Editing an antibody Fv against a TipAS antibiotic-recognition domain

Target, a TipAS antibiotic-recognition domain-containing protein: MNFKQTYFSIWQDIWNLHKKYAFISKDDIPQWENLTMEANRIHDKYADSFGAKFAEALLFAVTAEIDRKAK

Starting Fv: VH: EVQLVESGGGLVQPGGSLRLSCAASGFINDNYYIHWVRQAPGKGLEWVASIYLEDGSTSYADSVKGRFTISADTSKNTAYLQMNSLRAEDTAVYYCARSRRQLTPRGRRRGPNGFDYWGQGTLVTVSS VL: DIQMTQSPSSLSASVGDRVTITCRASQSIGIFFAWYQQKPGKAPKLLIYSARLRQSGVPSRFSGSRSGTDFTLTISSLQPEDFATYYCQQYYSERLTFGQGTKVEIK

The predicted pose of the binder on its target:
């Protein structure tokens, strides 16, 4: 996967994660475990690319926003 | 492709010292852990030490604390295990392994994940 | 330290059998848990991480599950290459621990 494809793919994965968990309840433990699992799957997908730190930074930002907005 | 290669094992007397190396290749960045895990003959796996390459933070099993030191040279993607005051019970195959930093949605940014790559192991024998 | 207790210590099974191995954590560790396979003379190989996620290249007959502090590795139809020792591991705390191992042998 080339430079542009990698970064675009990261943005797509981040958006899909955000969208899926946008309305998560603060107390829904199973859903928070699923979010953690999927975030780590995305993190691992890019782990050996030069986009790895970028994907990680976006994952932290989006999971923090999801947590901030949760009931 | 990620590869880990251990070296530096051998025969040493009790009370002696030995330095193990873990040469990593195929790593693009420094946001991962290197771990040492040992396995005594016929026994299970025992975690020994970990280092996070980005900031150099370390952790140790109680059985080796004060005697073993893990370190890294990030410019060479190499981790080391300095083993001092060796005892017979330190006899084992020593593996190095890699893991990613785990992600925790509720603000935690640190901790290893599963160990996705392992070296072949290097034997350390501590015997009189 | 968090203790990881595997059950059983060993088992004998035939090709095609469904095999279940369990691991209990001495305290809550969430999903910060992995399963490894080790064949004689070889390094361990990661099978399952985050309690349920299969590592890339691991056959679909391997699955992981969790109930509270009880974790289960299931092999749905045992193959000849699956005879090995299996280890569980927690990576919740800074001090990592493995289970004692479960040896799966040919009946």
């Amino acid at each position: 996967m080339n430079f542009k494809q990698t970064y675009f793919s990261i943005w797509q994965d981040i958006w899909n994660l955000h969208k899926k968990y946008a309305f998560i309840s603060k107390d829904d433990i199973p859903q928070w475990e699923n979010l953690t699992m999927e975030a780590n799957r995305i993190h691992d997908k890019y782990a050996d690319s030069f986009g790895a730190k970028f994907a990680e930074a976006l994952l932290f930002a989006v999971t923090a926003e999801i947590d901030r907005k949760a009931k | 492709e990620v590869q880990l290669v251990e070296s530096g094992g051998g025969l040493v007397q009790p009370g002696g010292s030995l330095r193990l190396s873990c040469a990593a290749s195929g790593f693009i960045n420094d946001n991962y852990y290197i771990h040492w895990v040992r396995q005594a003959p016929g026994k299970g796996l025992e975690w020994v030490a970990s280092i996070y390459l980005e900031d150099g933070s370390t952790s140790y099993a109680d059985s080796v604390k004060g005697r073993f030191t893990i370190s890294a040279d990030t410019s060479k993607n190499t981790a080391y295990l300095q083993m001092n005051s060796l005892r017979a019970e330190d006899t084992a195959v020593y593996y190095c392994a890699r893991s990613r930093r785990q992600l925790t949605p509720r603000g935690r940014r640190r901790g290893p994940n599963g160990f996705d790559y392992w070296g072949q192991g290097t034997l350390v024998t501590v015997s009189s | 330290d968090i203790q990881m207790t595997q059950s059983p210590s060993s088992l004998s099974a035939s090709v095609g059998d469904r095999v279940t191995i369990t691991c209990r954590a001495s305290q809550s560790i969430g999903i910060f848990f992995a399963w490894y396979q080790q064949k004689p003379g070889k390094a361990p190989k990661l099978l399952i991480y985050s309690a349920r996620l299969r590592q890339s290249g691991v056959p679909s007959r391997f699955s992981g599950s969790r109930s509270g502090t009880d974790f289960t590795l299931t092999i749905s139809s045992l193959q000849p290459e699956d005879f090995a020792t299996y280890y569980c591991q927690q990576y919740y705390s800074e001090r990592l621990t493995f289970g004692q191992g479960t040896k799966v042998e040919i009946k």

The site is mostly helical, with loop contributions from Lys26 and Ala47 to Phe50. It offers hydrophobic side chains (Trp32, Leu35, Met37, Leu59, Phe60) alongside charged ones (Glu33, Asp44, Asp48, Lys53, Glu56). Antibody residues are labelled heavy or light and numbered sequentially along each chain; residues without a chain label belong to the target. All structures and binding effects here are computed, and none is measured. Each mutant is compared with the template, the best design so far.

1. Heavy Asn31His + heavy Arg108Ile + light Ile31Asn ranks worse than the starting Fv. In the template, heavy Asn31 rests against Lys53, heavy Arg108 grazes Phe60, and light Ile31 in CDR-L1 lies across Glu33, Thr36 and Met37. The mutant cannot be placed reliably. Losing the nonpolar light-chain contact may hurt, but the three edits cannot be separated.

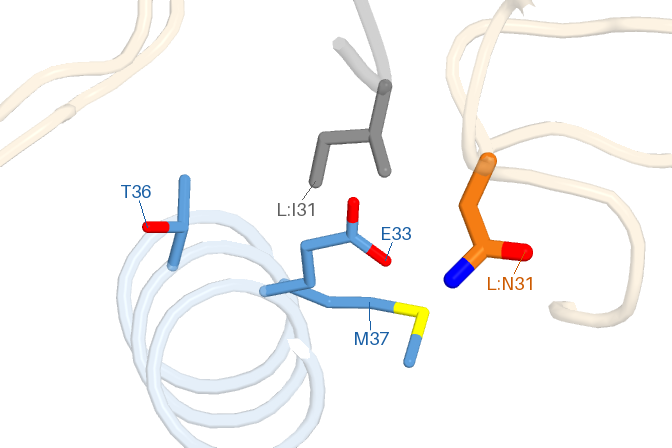
Light Ile31Asn beside Glu33, Thr36 and Met37, with the old side chain gray, the new one orange and target residues blue. Dashes in these pictures mark polar contacts in a single prediction; the description keeps to bonds found in a majority of the models.

2. Light Leu53Ile ranks about level with the template. This CDR-L2 leucine leans on Met37. Isoleucine keeps its size and hydrophobicity, which may suffice, although the mutant's binding geometry is uncertain.

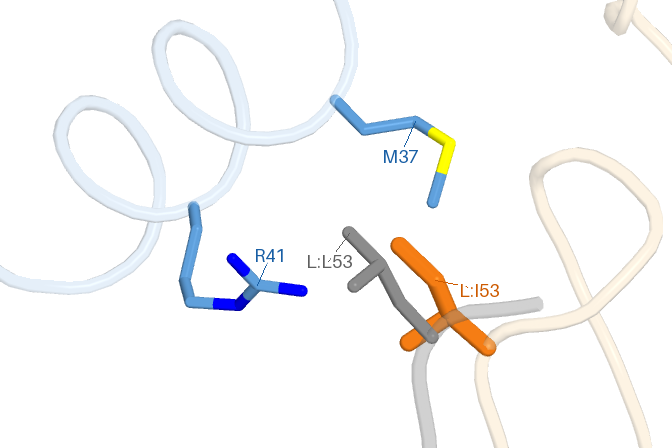
Light Leu53Ile with Met37 and Arg41.

3. Heavy Asp30Leu makes little difference to the score. The CDR-H1 aspartate forms a salt bridge with Lys53, which leucine cannot do. That pairing therefore seems dispensable, though no dependable model shows what replaces it.

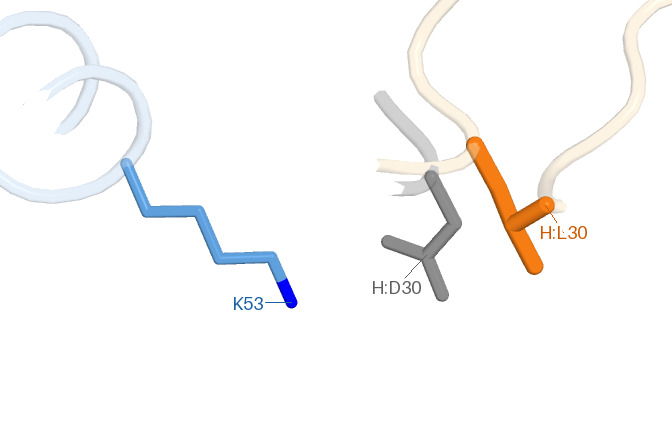
Heavy Asp30Leu next to Lys53.

4. Heavy Arg106Glu is disfavored by the calculation. The CDR-H3 arginine hydrogen-bonds to the Lys26 backbone and lies against Trp32. Glutamate is shorter, oppositely charged and unable to donate that bond, a plausible cause given that the new pose is unresolved.

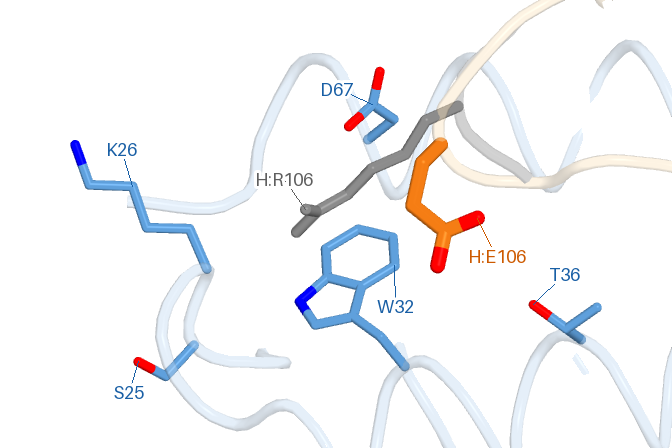
Heavy Arg106Glu among Ser25, Lys26, Trp32, Thr36 and Asp67.

5. Heavy Arg100His is far superior by the score and becomes the template. Both side chains contact Ala47 from CDR-H3, but histidine gives up the salt bridge to Asp48. Elsewhere, heavy Glu54 gains a salt bridge with Lys53, while heavy Asp116 comes close to the like-charged Asp48. A compact ring may let the loops settle better, but these contacts do not account for so large a gain.

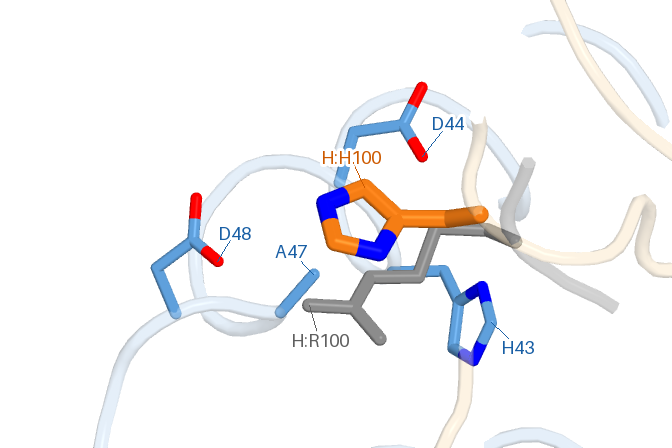
Heavy Arg100His with His43, Asp44, Ala47 and Asp48.

6. Heavy Leu103Asn ranks far worse. The CDR-H3 leucine nestles against His43, Leu59 and Phe60 while its backbone hydrogen-bonds to Asn40. No trustworthy pose emerges for the mutant. A polar amide is probably a poor match for this largely hydrophobic patch.

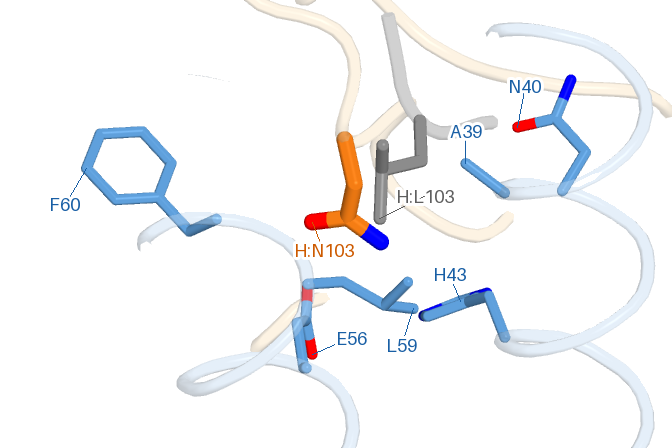
Heavy Leu103Asn facing Asn40, His43, Leu59 and Phe60.

7. Heavy Asn31Ser leaves the ranking essentially unchanged. In the current template, this CDR-H1 asparagine hydrogen-bonds to Glu56; serine bonds to Lys53 instead. The exchange of polar partners appears to be an even one.

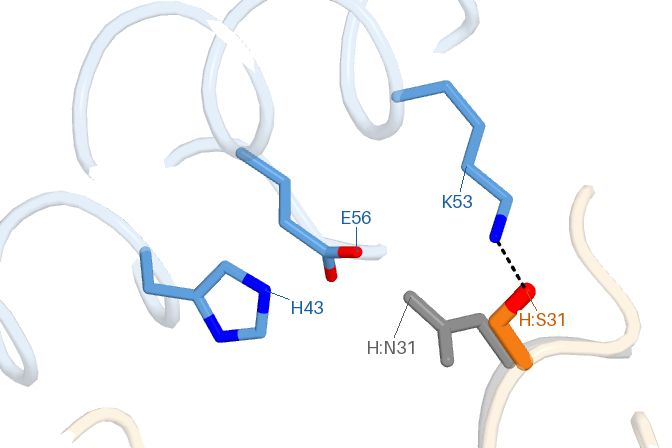
Heavy Asn31Ser near His43, Lys53 and Glu56.

8. Heavy Arg101Glu + heavy Leu103Arg + light Leu53Ser is strongly disfavored. In the template, heavy Arg101 contacts Phe60 and bonds to His43 through the backbone, heavy Leu103 occupies the hydrophobic patch, and light Leu53 covers Met37 and Arg41. The mutant's placement is unreliable. A charge in the patch would fit the penalty seen with asparagine, but reversing a charge near Glu56 or shrinking the light-chain leucine could also contribute.

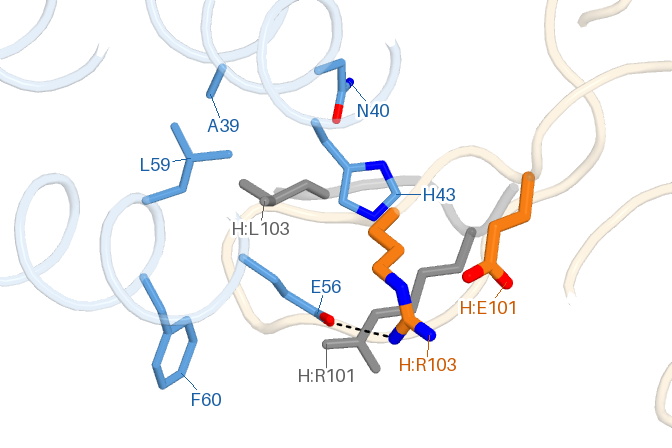
Heavy Leu103Arg and heavy Arg101Glu with Asn40, His43, Glu56, Leu59 and Phe60.

9. Heavy Asn31Ser + heavy Leu103Ile + light Gly30Ser ranks better, and all three edits carry forward. Heavy Ser31 again swaps Glu56 for Lys53. Heavy Ile103 keeps the leucine's contacts and adds Ala39. In CDR-L1, light Ser30 hydrogen-bonds to Glu33, which glycine only brushed. Heavy His100 also gains packing and a hydrogen bond with Asp44, although heavy Asp116 now approaches that same acid. Since heavy Asn31Ser alone was neutral, the other two edits are likelier sources of the gain, but neither is isolated.

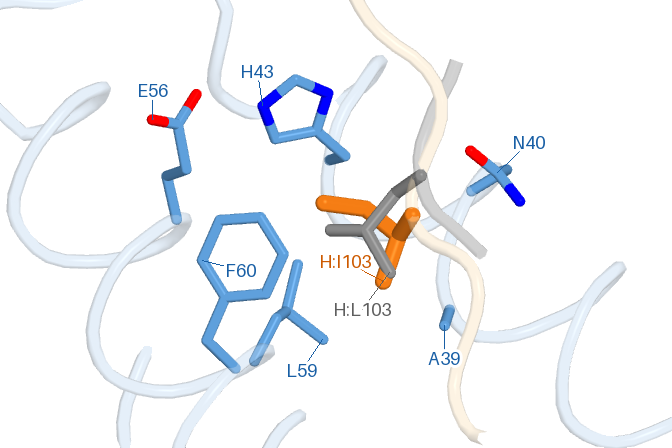
Heavy Leu103Ile among Ala39, Asn40, His43, Leu59 and Phe60.

10. Heavy Arg106Pro is inferior by the score. The arginine by now adds a salt bridge with Asp67 to its Lys26 and Trp32 contacts, whereas proline touches only Ala64. Heavy His100 gains contact with His43 but loses its bond to Asp44, heavy Arg101 loses its backbone bond to His43, and heavy Pro105 leaves Leu35. Together with the glutamate result, this suggests that a long, positive hydrogen-bond donor helps hold the loop in place.

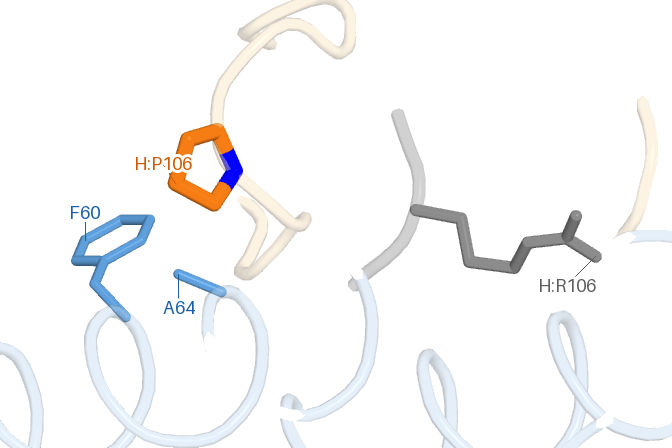
Heavy Arg106Pro with Phe60 and Ala64, the old binder laid onto the new pose.

11. Light Phe32Ser is neither favored nor disfavored. The CDR-L1 ring rests on Thr36, and serine finds no lasting partner. The aromatic contact apparently contributes little.

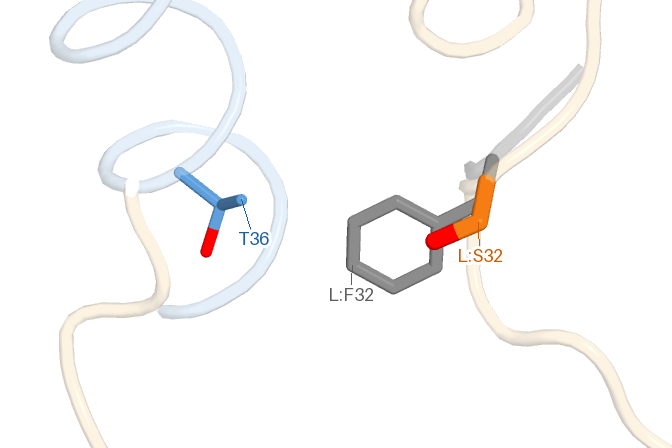
Light Phe32Ser beside Thr36.

12. Heavy His100Arg + heavy Gln102Arg + heavy Pro105Thr scores about the same as the template. Heavy Arg100 replaces the hydrogen bond to Asp44 with a salt bridge and stays against Ala47. Heavy Arg102 only skims Asn40, as glutamine did, and now Phe60 too. Heavy Thr105 retains proline's packing on Trp32, Leu35, Thr36 and Thr63 and adds a hydrogen bond to Thr36. The salt bridge from heavy Asp30 to Lys53 disappears. These CDR-H3 edits may each be neutral or may cancel.

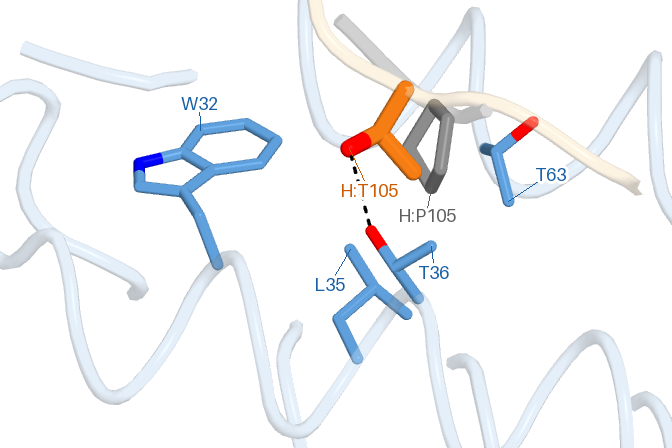
Heavy Pro105Thr with Trp32, Leu35, Thr36 and Thr63.

13. Heavy Ser31Gly ranks about even. Glycine loses the hydrogen bond to Lys53 and makes only glancing contact. With asparagine, serine and glycine performing alike, this position seems to ask little of its side chain.

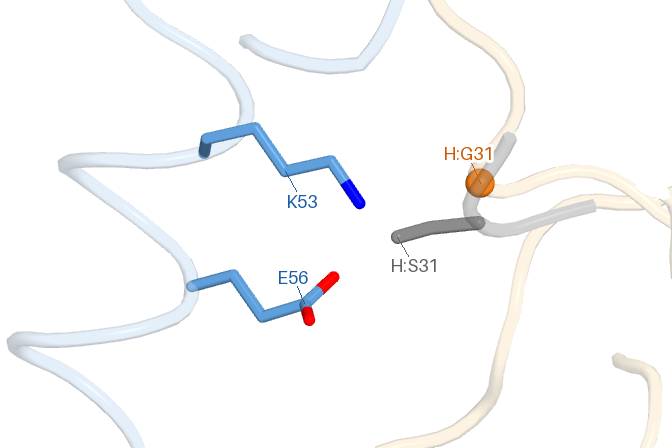
Heavy Ser31Gly near Lys53 and Glu56.

14. Heavy Pro105Thr on its own is favored by the calculation and joins the template. Threonine again preserves proline's packing and bonds to Thr36, probably benefiting from having both a methyl and a hydroxyl on this mixed surface. Heavy His100 trades its packing on Asp44 for packing and a hydrogen bond with His43. The result suggests that one or both arginines in mutant 12 offset the threonine's benefit.

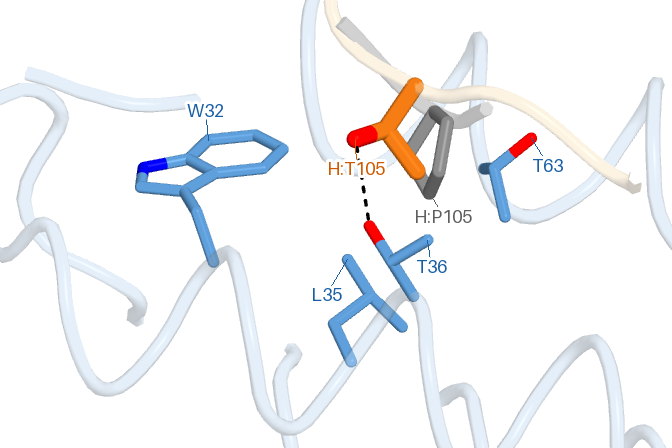
Heavy Pro105Thr against Trp32, Leu35, Thr36 and Thr63.

15. Heavy Asn113Phe + heavy Tyr117Lys + light Leu53Gly ranks worse. In CDR-H3, heavy Phe113 touches Asn40 without the asparagine's hydrogen bond, and heavy Lys117 stays as marginal to Asp48 as tyrosine was. Light Gly53 leaves Arg41 and scarcely reaches Met37. Heavy Tyr32 loses its bonds to Ala47 and Asp48, and heavy His100 its bond to His43. New packing by heavy Val2 on Asp48 and heavy Ile28 on Phe50 apparently fails to compensate, but no single edit can be blamed.

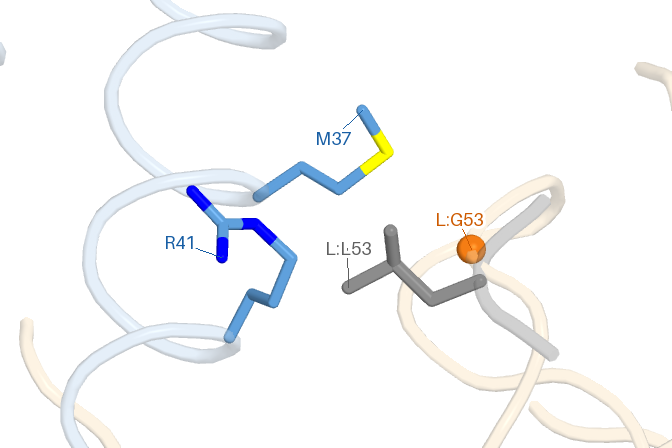
Light Leu53Gly with Met37 and Arg41.

The best design is mutant 14, which carries heavy Asn31Ser + heavy Arg100His + heavy Leu103Ile + heavy Pro105Thr + light Gly30Ser. It ranks far better than the start, and its interface is predicted with confidence.

Final Fv: VH: EVQLVESGGGLVQPGGSLRLSCAASGFINDSYYIHWVRQAPGKGLEWVASIYLEDGSTSYADSVKGRFTISADTSKNTAYLQMNSLRAEDTAVYYCARSHRQITTRGRRRGPNGFDYWGQGTLVTVSS VL: DIQMTQSPSSLSASVGDRVTITCRASQSISIFFAWYQQKPGKAPKLLIYSARLRQSGVPSRFSGSRSGTDFTLTISSLQPEDFATYYCQQYYSERLTFGQGTKVEIK

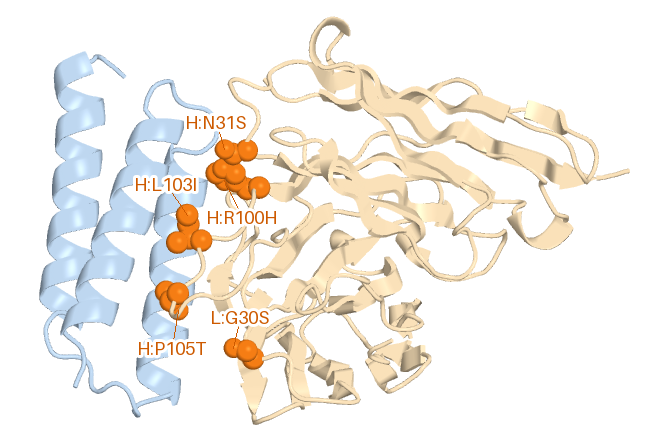
The whole final complex, with the target pale blue, the Fv pale orange and side chains that differ from the start as orange spheres.

Against this target, the predictions favor an interface carried by CDR-H3. Heavy position 103 wants a branched hydrophobic side chain against His43, Leu59 and Phe60. Heavy 100 does best as histidine near His43 and Ala47, heavy 105 as threonine bonding to Thr36, and heavy 106 as arginine reaching Lys26, Trp32 and Asp67.

Support for the surrounding contacts is weaker, because it comes from combined edits. The favored design has light Ser30 bonding to Glu33, heavy Asn113 bonding to Asn40, and aliphatic residues at light 31 and 53 over Met37. Heavy 30, heavy 31 and light 32 each tolerate losing a contact.

The calculations argue against polar or charged residues at heavy 103 and against glutamate or proline at heavy 106. They also caution against prizing salt bridges for their own sake, since the largest predicted gain comes from an edit that gives one up.